# Editing a nanobody against a Sphingomonadales toxin

The target is a toxin from Sphingomonadales, possibly a single domain of it: MSGYELSPAAERDLEDIWDYTFETWSREQANSYIGDLIAMFGRIADSPLLGVDVSYLRDGYRKQRCGAHLIFYKIAATHVAIIRILHARRDVEAVL

The starting nanobody, numbered sequentially rather than by an antibody scheme: QVQLVETGGGLVQAGGSLRLSCAASGNGFIFYIFGWFRQAPGKQRELVAAITSTGGTDYADSVKGRFTISRDNTKGSVYLQMNSLKPEDTAVYYCAARRLSRLPTDFAYWGRGTQVTVSS

All structures and binding effects here were predicted from computer-generated interfaces, not measured.

## Trial 1: F31→N

A change was made to the binder's CDR1: F31→N. The predicted outcome for binding was a steep decline. F31 had rested against the target's helical residues L14, E15, W18 and I34, and with asparagine the complex could not be modelled reliably. A small polar amide was probably a poor substitute for a ring on this largely hydrophobic patch.

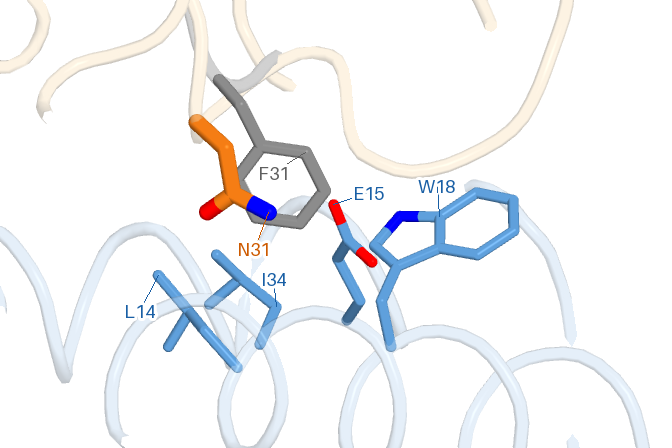
F31→N near the target's L14, E15, W18 and I34, with the old side chain gray, the new one orange and target residues blue. These views use one predicted model apiece and draw its polar contacts as dashes; the text follows the consensus of the predictions, so the two can differ.

## Trial 2: R99→N

Where R99→N was made in CDR3, predicted affinity dropped sharply. The arginine had formed salt bridges with the target's E11 and E15, whereas the variant had no dependable docked position. Asparagine is shorter and uncharged, so it presumably could not complement these acidic side chains.

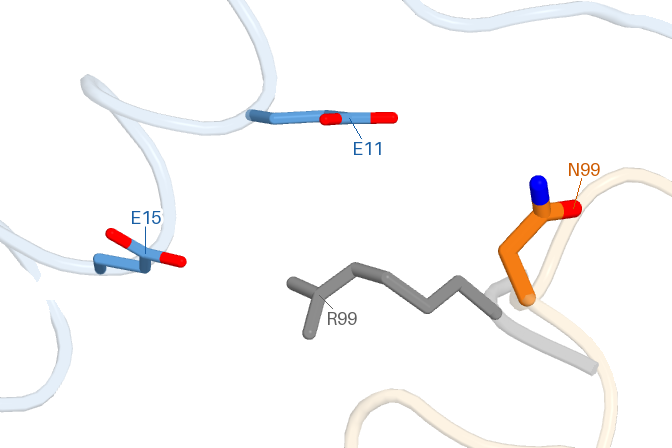
R99→N near the target's E11 and E15.

## Trial 3: S53→Y + L103→Y

Under S53→Y + L103→Y, modelled affinity moved far downward. S53 in CDR2 had only grazed the target's I38, while L103 in CDR3 had lain against its E5 and H79. The variant's placement was uncertain. Either bulky ring might have crowded the interface, but their effects could not be separated.

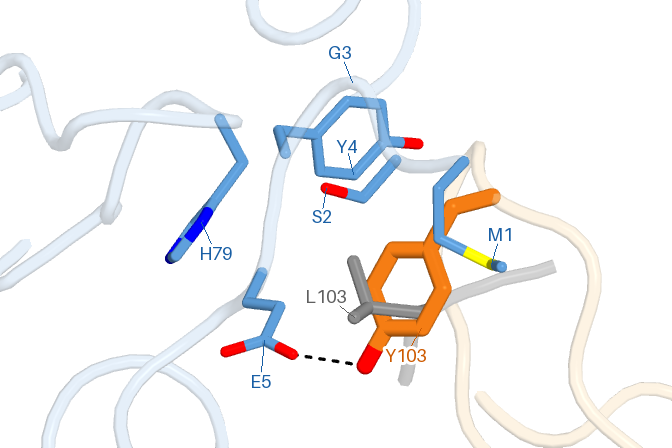
L103→Y near the target's G3, Y4, E5 and H79.

## Trial 4: L103→N

The L103→N variant showed reduced predicted binding. Leucine's packing against the target's E5 and H79 disappeared, and asparagine found no lasting partner. Even polar residues offer carbon-rich surfaces, which leucine probably covered better. The starting design remained the current lead.

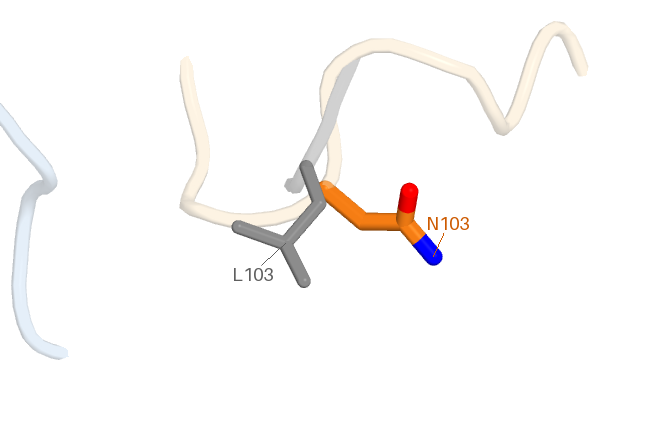
L103→N, with the old binder overlaid on the new pose and no target residue near enough to draw.

## Trial 5: T54→L

With T54→L in place in CDR2, predicted binding rose. Threonine had touched the target's G35 and I38; leucine kept both and reached A39 as well. Glycine and alanine leave a helix face fairly open, which plausibly suited a longer nonpolar side chain. This variant became the current lead.

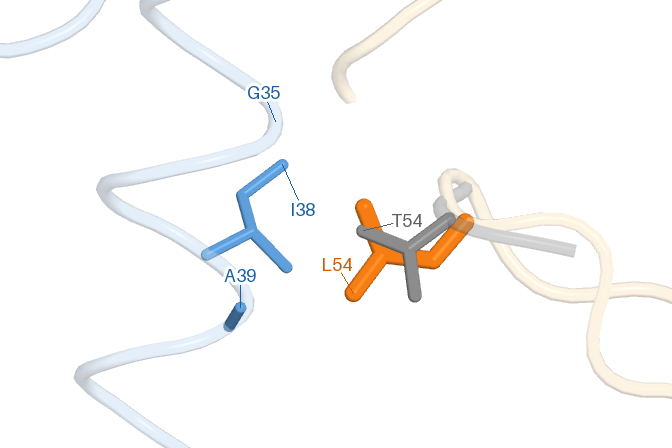
T54→L near the target's G35, I38 and A39.

## Trial 6: F31→L + R102→K

The binder received F31→L + R102→K, and the computed outcome for binding was a decline. L31 still met the target's L14 and E15 but no longer W18 or I34. In CDR3, R102 had packed against the target's G3, Y4 and G42, hydrogen-bonded to the backbone of S2 and Y4, and formed a salt bridge with D46. Lysine held none of these steadily, despite having the same charge.

Neighboring contacts shifted too: the binder's N27 gained the target's W18, while its L100 lost Y4 and F41. Either edit could have caused the decline, and neither was kept.

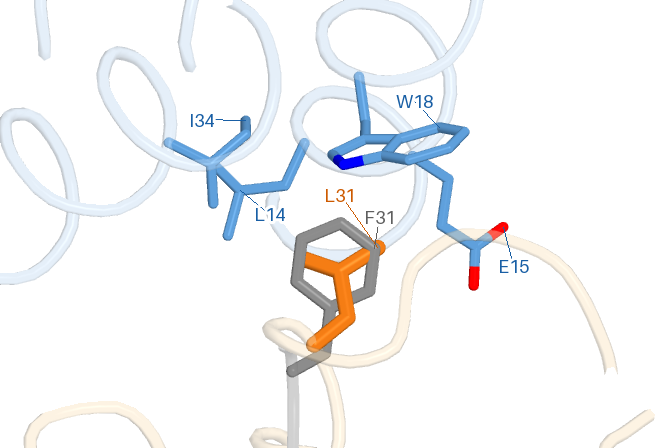
F31→L near the target's L14, E15, W18 and I34.

## Trial 7: L103→F

Where L103→F was made, expected affinity fell steeply. In the current lead, L103 touched the target's G3, E5 and H79. Phenylalanine retained only E5, and the binder's L100 lost the target's F41. Together with the asparagine result, this suggested that position 103 needed leucine's shape as well as its hydrophobicity.

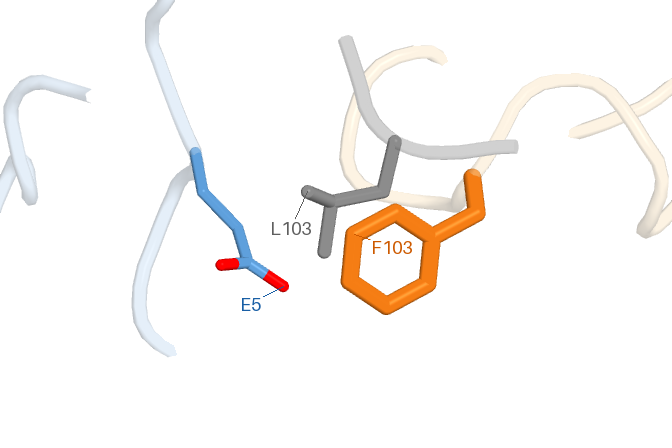
L103→F near the target's E5, with the old binder overlaid on the new pose.

## Trial 8: G28→Y

Under G28→Y in CDR1, predicted affinity moved upward. Glycine had made no consistent contact. Tyrosine lay against the target's E15, W18 and D19 and hydrogen-bonded to D19, so a ring with a polar tip seemed well matched to this mixed aromatic and acidic surface. The gain came although the binder's R99 lost its salt bridge to the target's E11. Y28 joined L54 in the current lead.

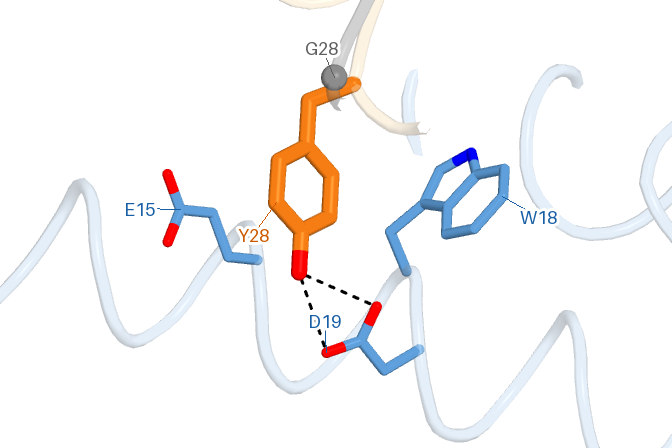
G28→Y near the target's E15, W18 and D19.

## Trial 9: L100→M

The L100→M variant showed weaker modelled binding. In CDR3, leucine had nestled among the target's Y4, I38 and F41, but methionine kept only I38. The binder's S101 also lost its contact with the target's E5. A slender, flexible chain may have filled this hydrophobic site less well than a branched one.

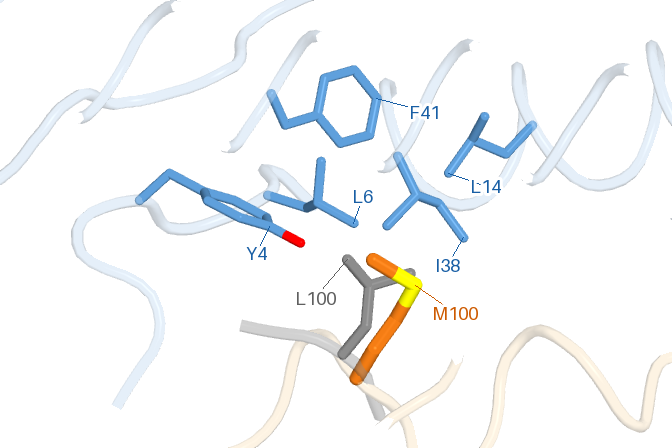
L100→M near the target's Y4, L6, L14, I38 and F41.

## Trial 10: F31→Y

With F31→Y in place, predicted binding fell. Tyrosine kept the target's L14 and E15 and added a hydrogen bond to E15, but gave up phenylalanine's packing against W18 and I34. The binder's R99 also regained its salt bridge with the target's E11. The polar gains apparently did not repay the lost hydrophobic contact.

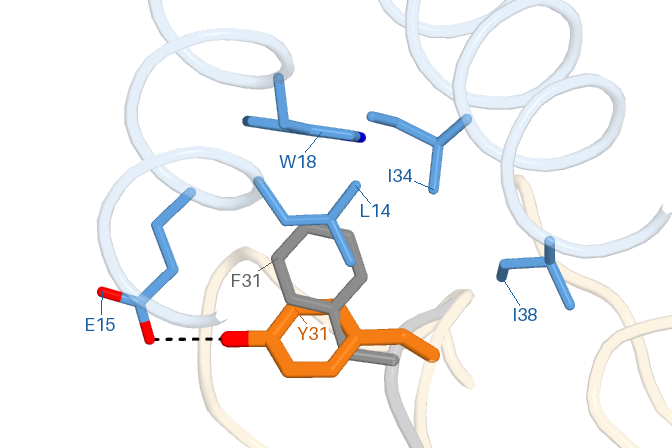
F31→Y near the target's L14, E15, W18, I34 and I38.

## Trial 11: R102→F

The next change was R102→F, and the expected outcome for binding was a decline. Phenylalanine preserved packing with the target's G3 and Y4 and the backbone hydrogen bond to Y4, but lost G42 and the salt bridge to D46. The binder's L100 and S101 also slipped away from the target's Y4 and E5, respectively. Since lysine had also missed D46, arginine's reach may have mattered along with its charge.

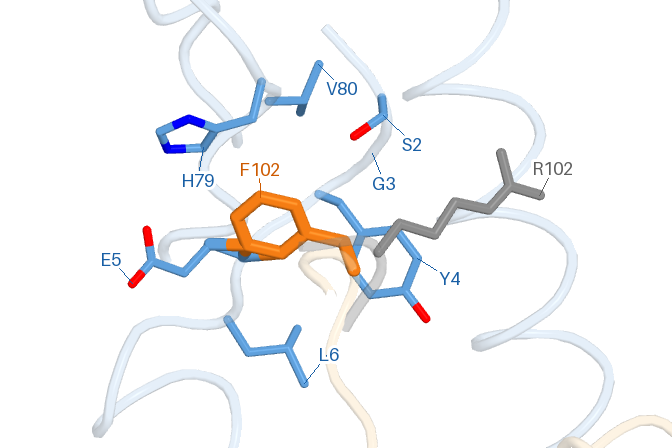
R102→F near the target's S2, G3, Y4, E5, L6 and H79.

## Trial 12: N27→L + R102→Y

Where N27→L + R102→Y was made, computed affinity dropped a long way. N27 in CDR1 had touched the target's W18, whereas leucine made no stable contact. Y102 kept the backbone bond to the target's Y4 and touched S2, but lost arginine's other packing and the D46 salt bridge. The binder's F31 also lost the target's W18, and its L103 lost H79. With both loops disturbed, neither edit could be singled out.

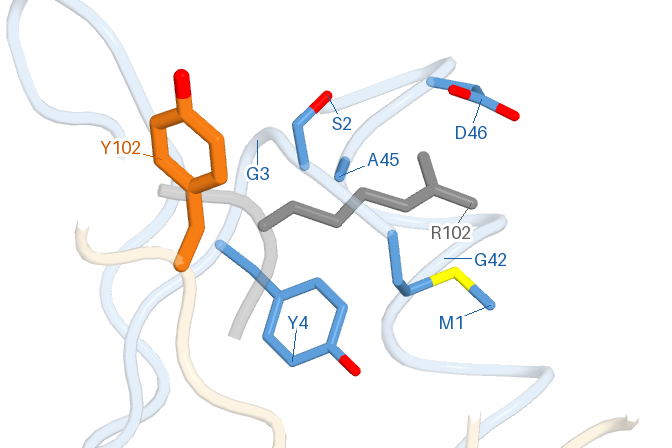
R102→Y near the target's S2, G3, Y4, G42 and D46.

## Trial 13: L100→F + P104→G

Under L100→F + P104→G, both in CDR3, predicted affinity moved upward. F100 kept leucine's contacts with the target's Y4, I38 and F41 and extended to L6 and L14. The binder's S101 regained a backbone hydrogen bond with the target's L6 and a hydrogen bond to E11, while its R102 lost the G3 contact and the backbone bond to Y4.

Neither proline nor glycine at position 104 held the target steadily. The ring may have filled the site better, and glycine may have let the loop resettle, but the credit belonged to the pair. Both entered the current lead.

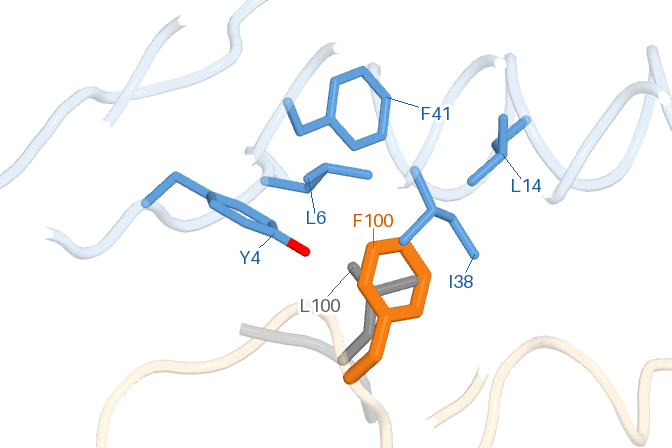
L100→F near the target's Y4, L6, L14, I38 and F41.

## Trial 14: L54→T + F100→V

The L54→T + F100→V variant showed reduced predicted binding. Restoring threonine left position 54 touching only the target's A39, without G35 or I38. Valine kept only the target's I38 from the broad patch that F100 had covered. Both smaller side chains probably left hydrophobic surface uncovered, though their shares of the loss were unknown.

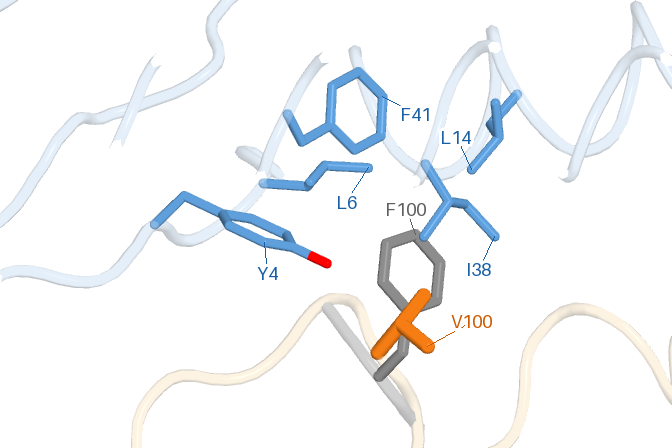
F100→V near the target's Y4, L6, L14, I38 and F41.

## Trial 15: F31→W

With F31→W in place, modelled binding stayed about level. Tryptophan preserved packing against the target's L14, E15, W18 and I34 and added a hydrogen bond to E11. Elsewhere, the binder's I30 met the target's N31, and its L103 gained a backbone hydrogen bond to E5. The site evidently had room for a larger ring, but the added contacts brought no clear benefit, so the current lead kept F31.

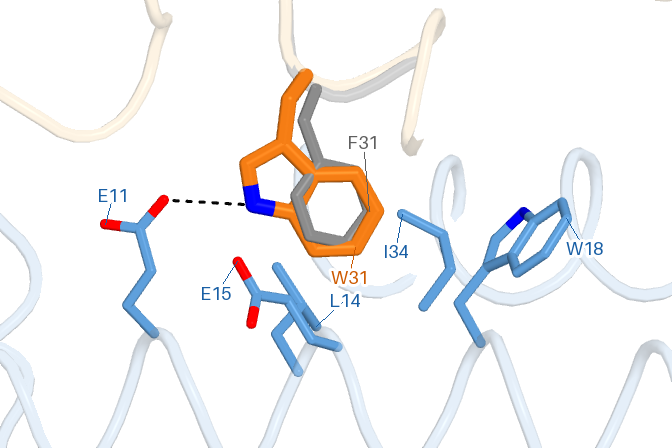
F31→W near the target's E11, L14, E15, W18 and I34.

## Trial 16: S53→W

A change was made in CDR2: S53→W. The predicted outcome for binding was a large decline. Serine had merely brushed the target's I38, whereas tryptophan covered G35, I38 and A39, exactly the residues that the binder's L54 now lost. The ring seemed to displace a better-fitting neighbor, consistent with the poor result when tyrosine occupied this position in trial 3.

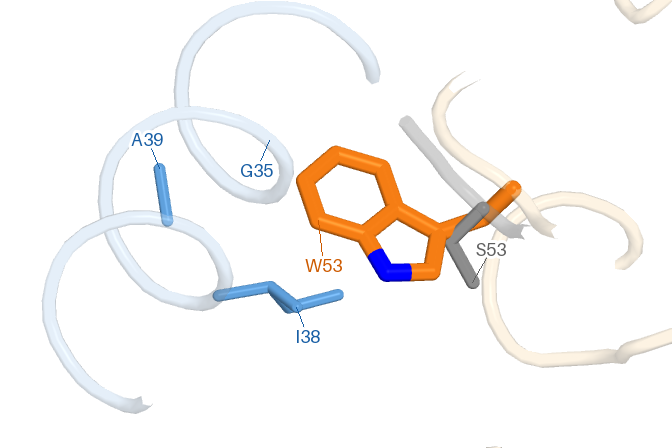
S53→W near the target's G35, I38 and A39.

## Trial 17: F31→Y

Where F31→Y was made again, now alongside F100 and G104, predicted affinity slipped. Tyrosine packed against the target's L14, E15 and I34 and hydrogen-bonded to the backbone of L14, but again lost W18. Its hydroxyl may have drawn the ring away from the position that phenylalanine adopted. The edit was not kept.

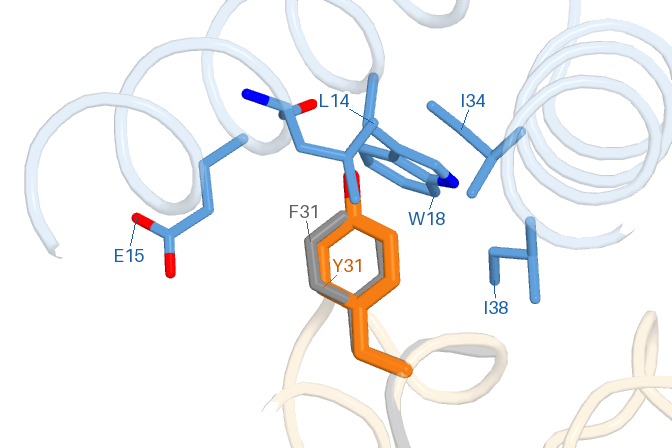
F31→Y near the target's L14, E15, W18, I34 and I38.

## The resulting design and what the target wants

The best design came from trial 13 and carried G28→Y + T54→L + L100→F + P104→G. It was predicted to bind far better than the starting nanobody, with a confidently modelled interface.

Its sequence: QVQLVETGGGLVQAGGSLRLSCAASGNYFIFYIFGWFRQAPGKQRELVAAITSLGGTDYADSVKGRFTISRDNTKGSVYLQMNSLKPEDTAVYYCAARRFSRLGTDFAYWGRGTQVTVSS

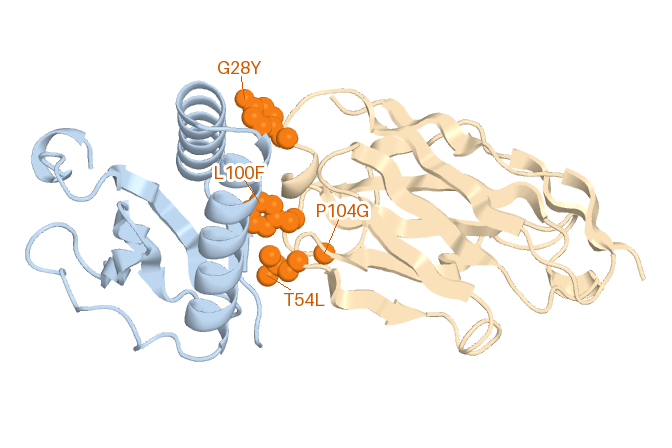
The whole final complex, with the target pale blue, the binder pale orange and side chains that differ from the start shown as orange spheres.

The predictions favored well-fitted hydrophobic side chains at the heart of the interface. Binder position 31 needed a largely nonpolar ring, phenylalanine or tryptophan, spanning the target's L14, W18 and I34. At binder position 100, phenylalanine, tested together with G104, covered the target's Y4, L6, L14, I38 and F41. Leucine suited binder position 54, over the target's G35, I38 and A39, and position 103, beside its E5 and H79.

Around that core, the predictions favored partners for the target's acidic residues: the binder's Y28 for D19, R99 for E15 and S101 for E11, with S101 also pairing backbone to backbone with the target's L6. Arginine was preferred at binder position 102, although it was not among the final design's main contacts.

The predictions argued against asparagine at binder positions 31, 99 and 103, tyrosine at 31, methionine and probably valine at 100, and bulky rings at 53 or 103. Added hydrogen bonds or contacts tended not to help when they came at the cost of existing packing.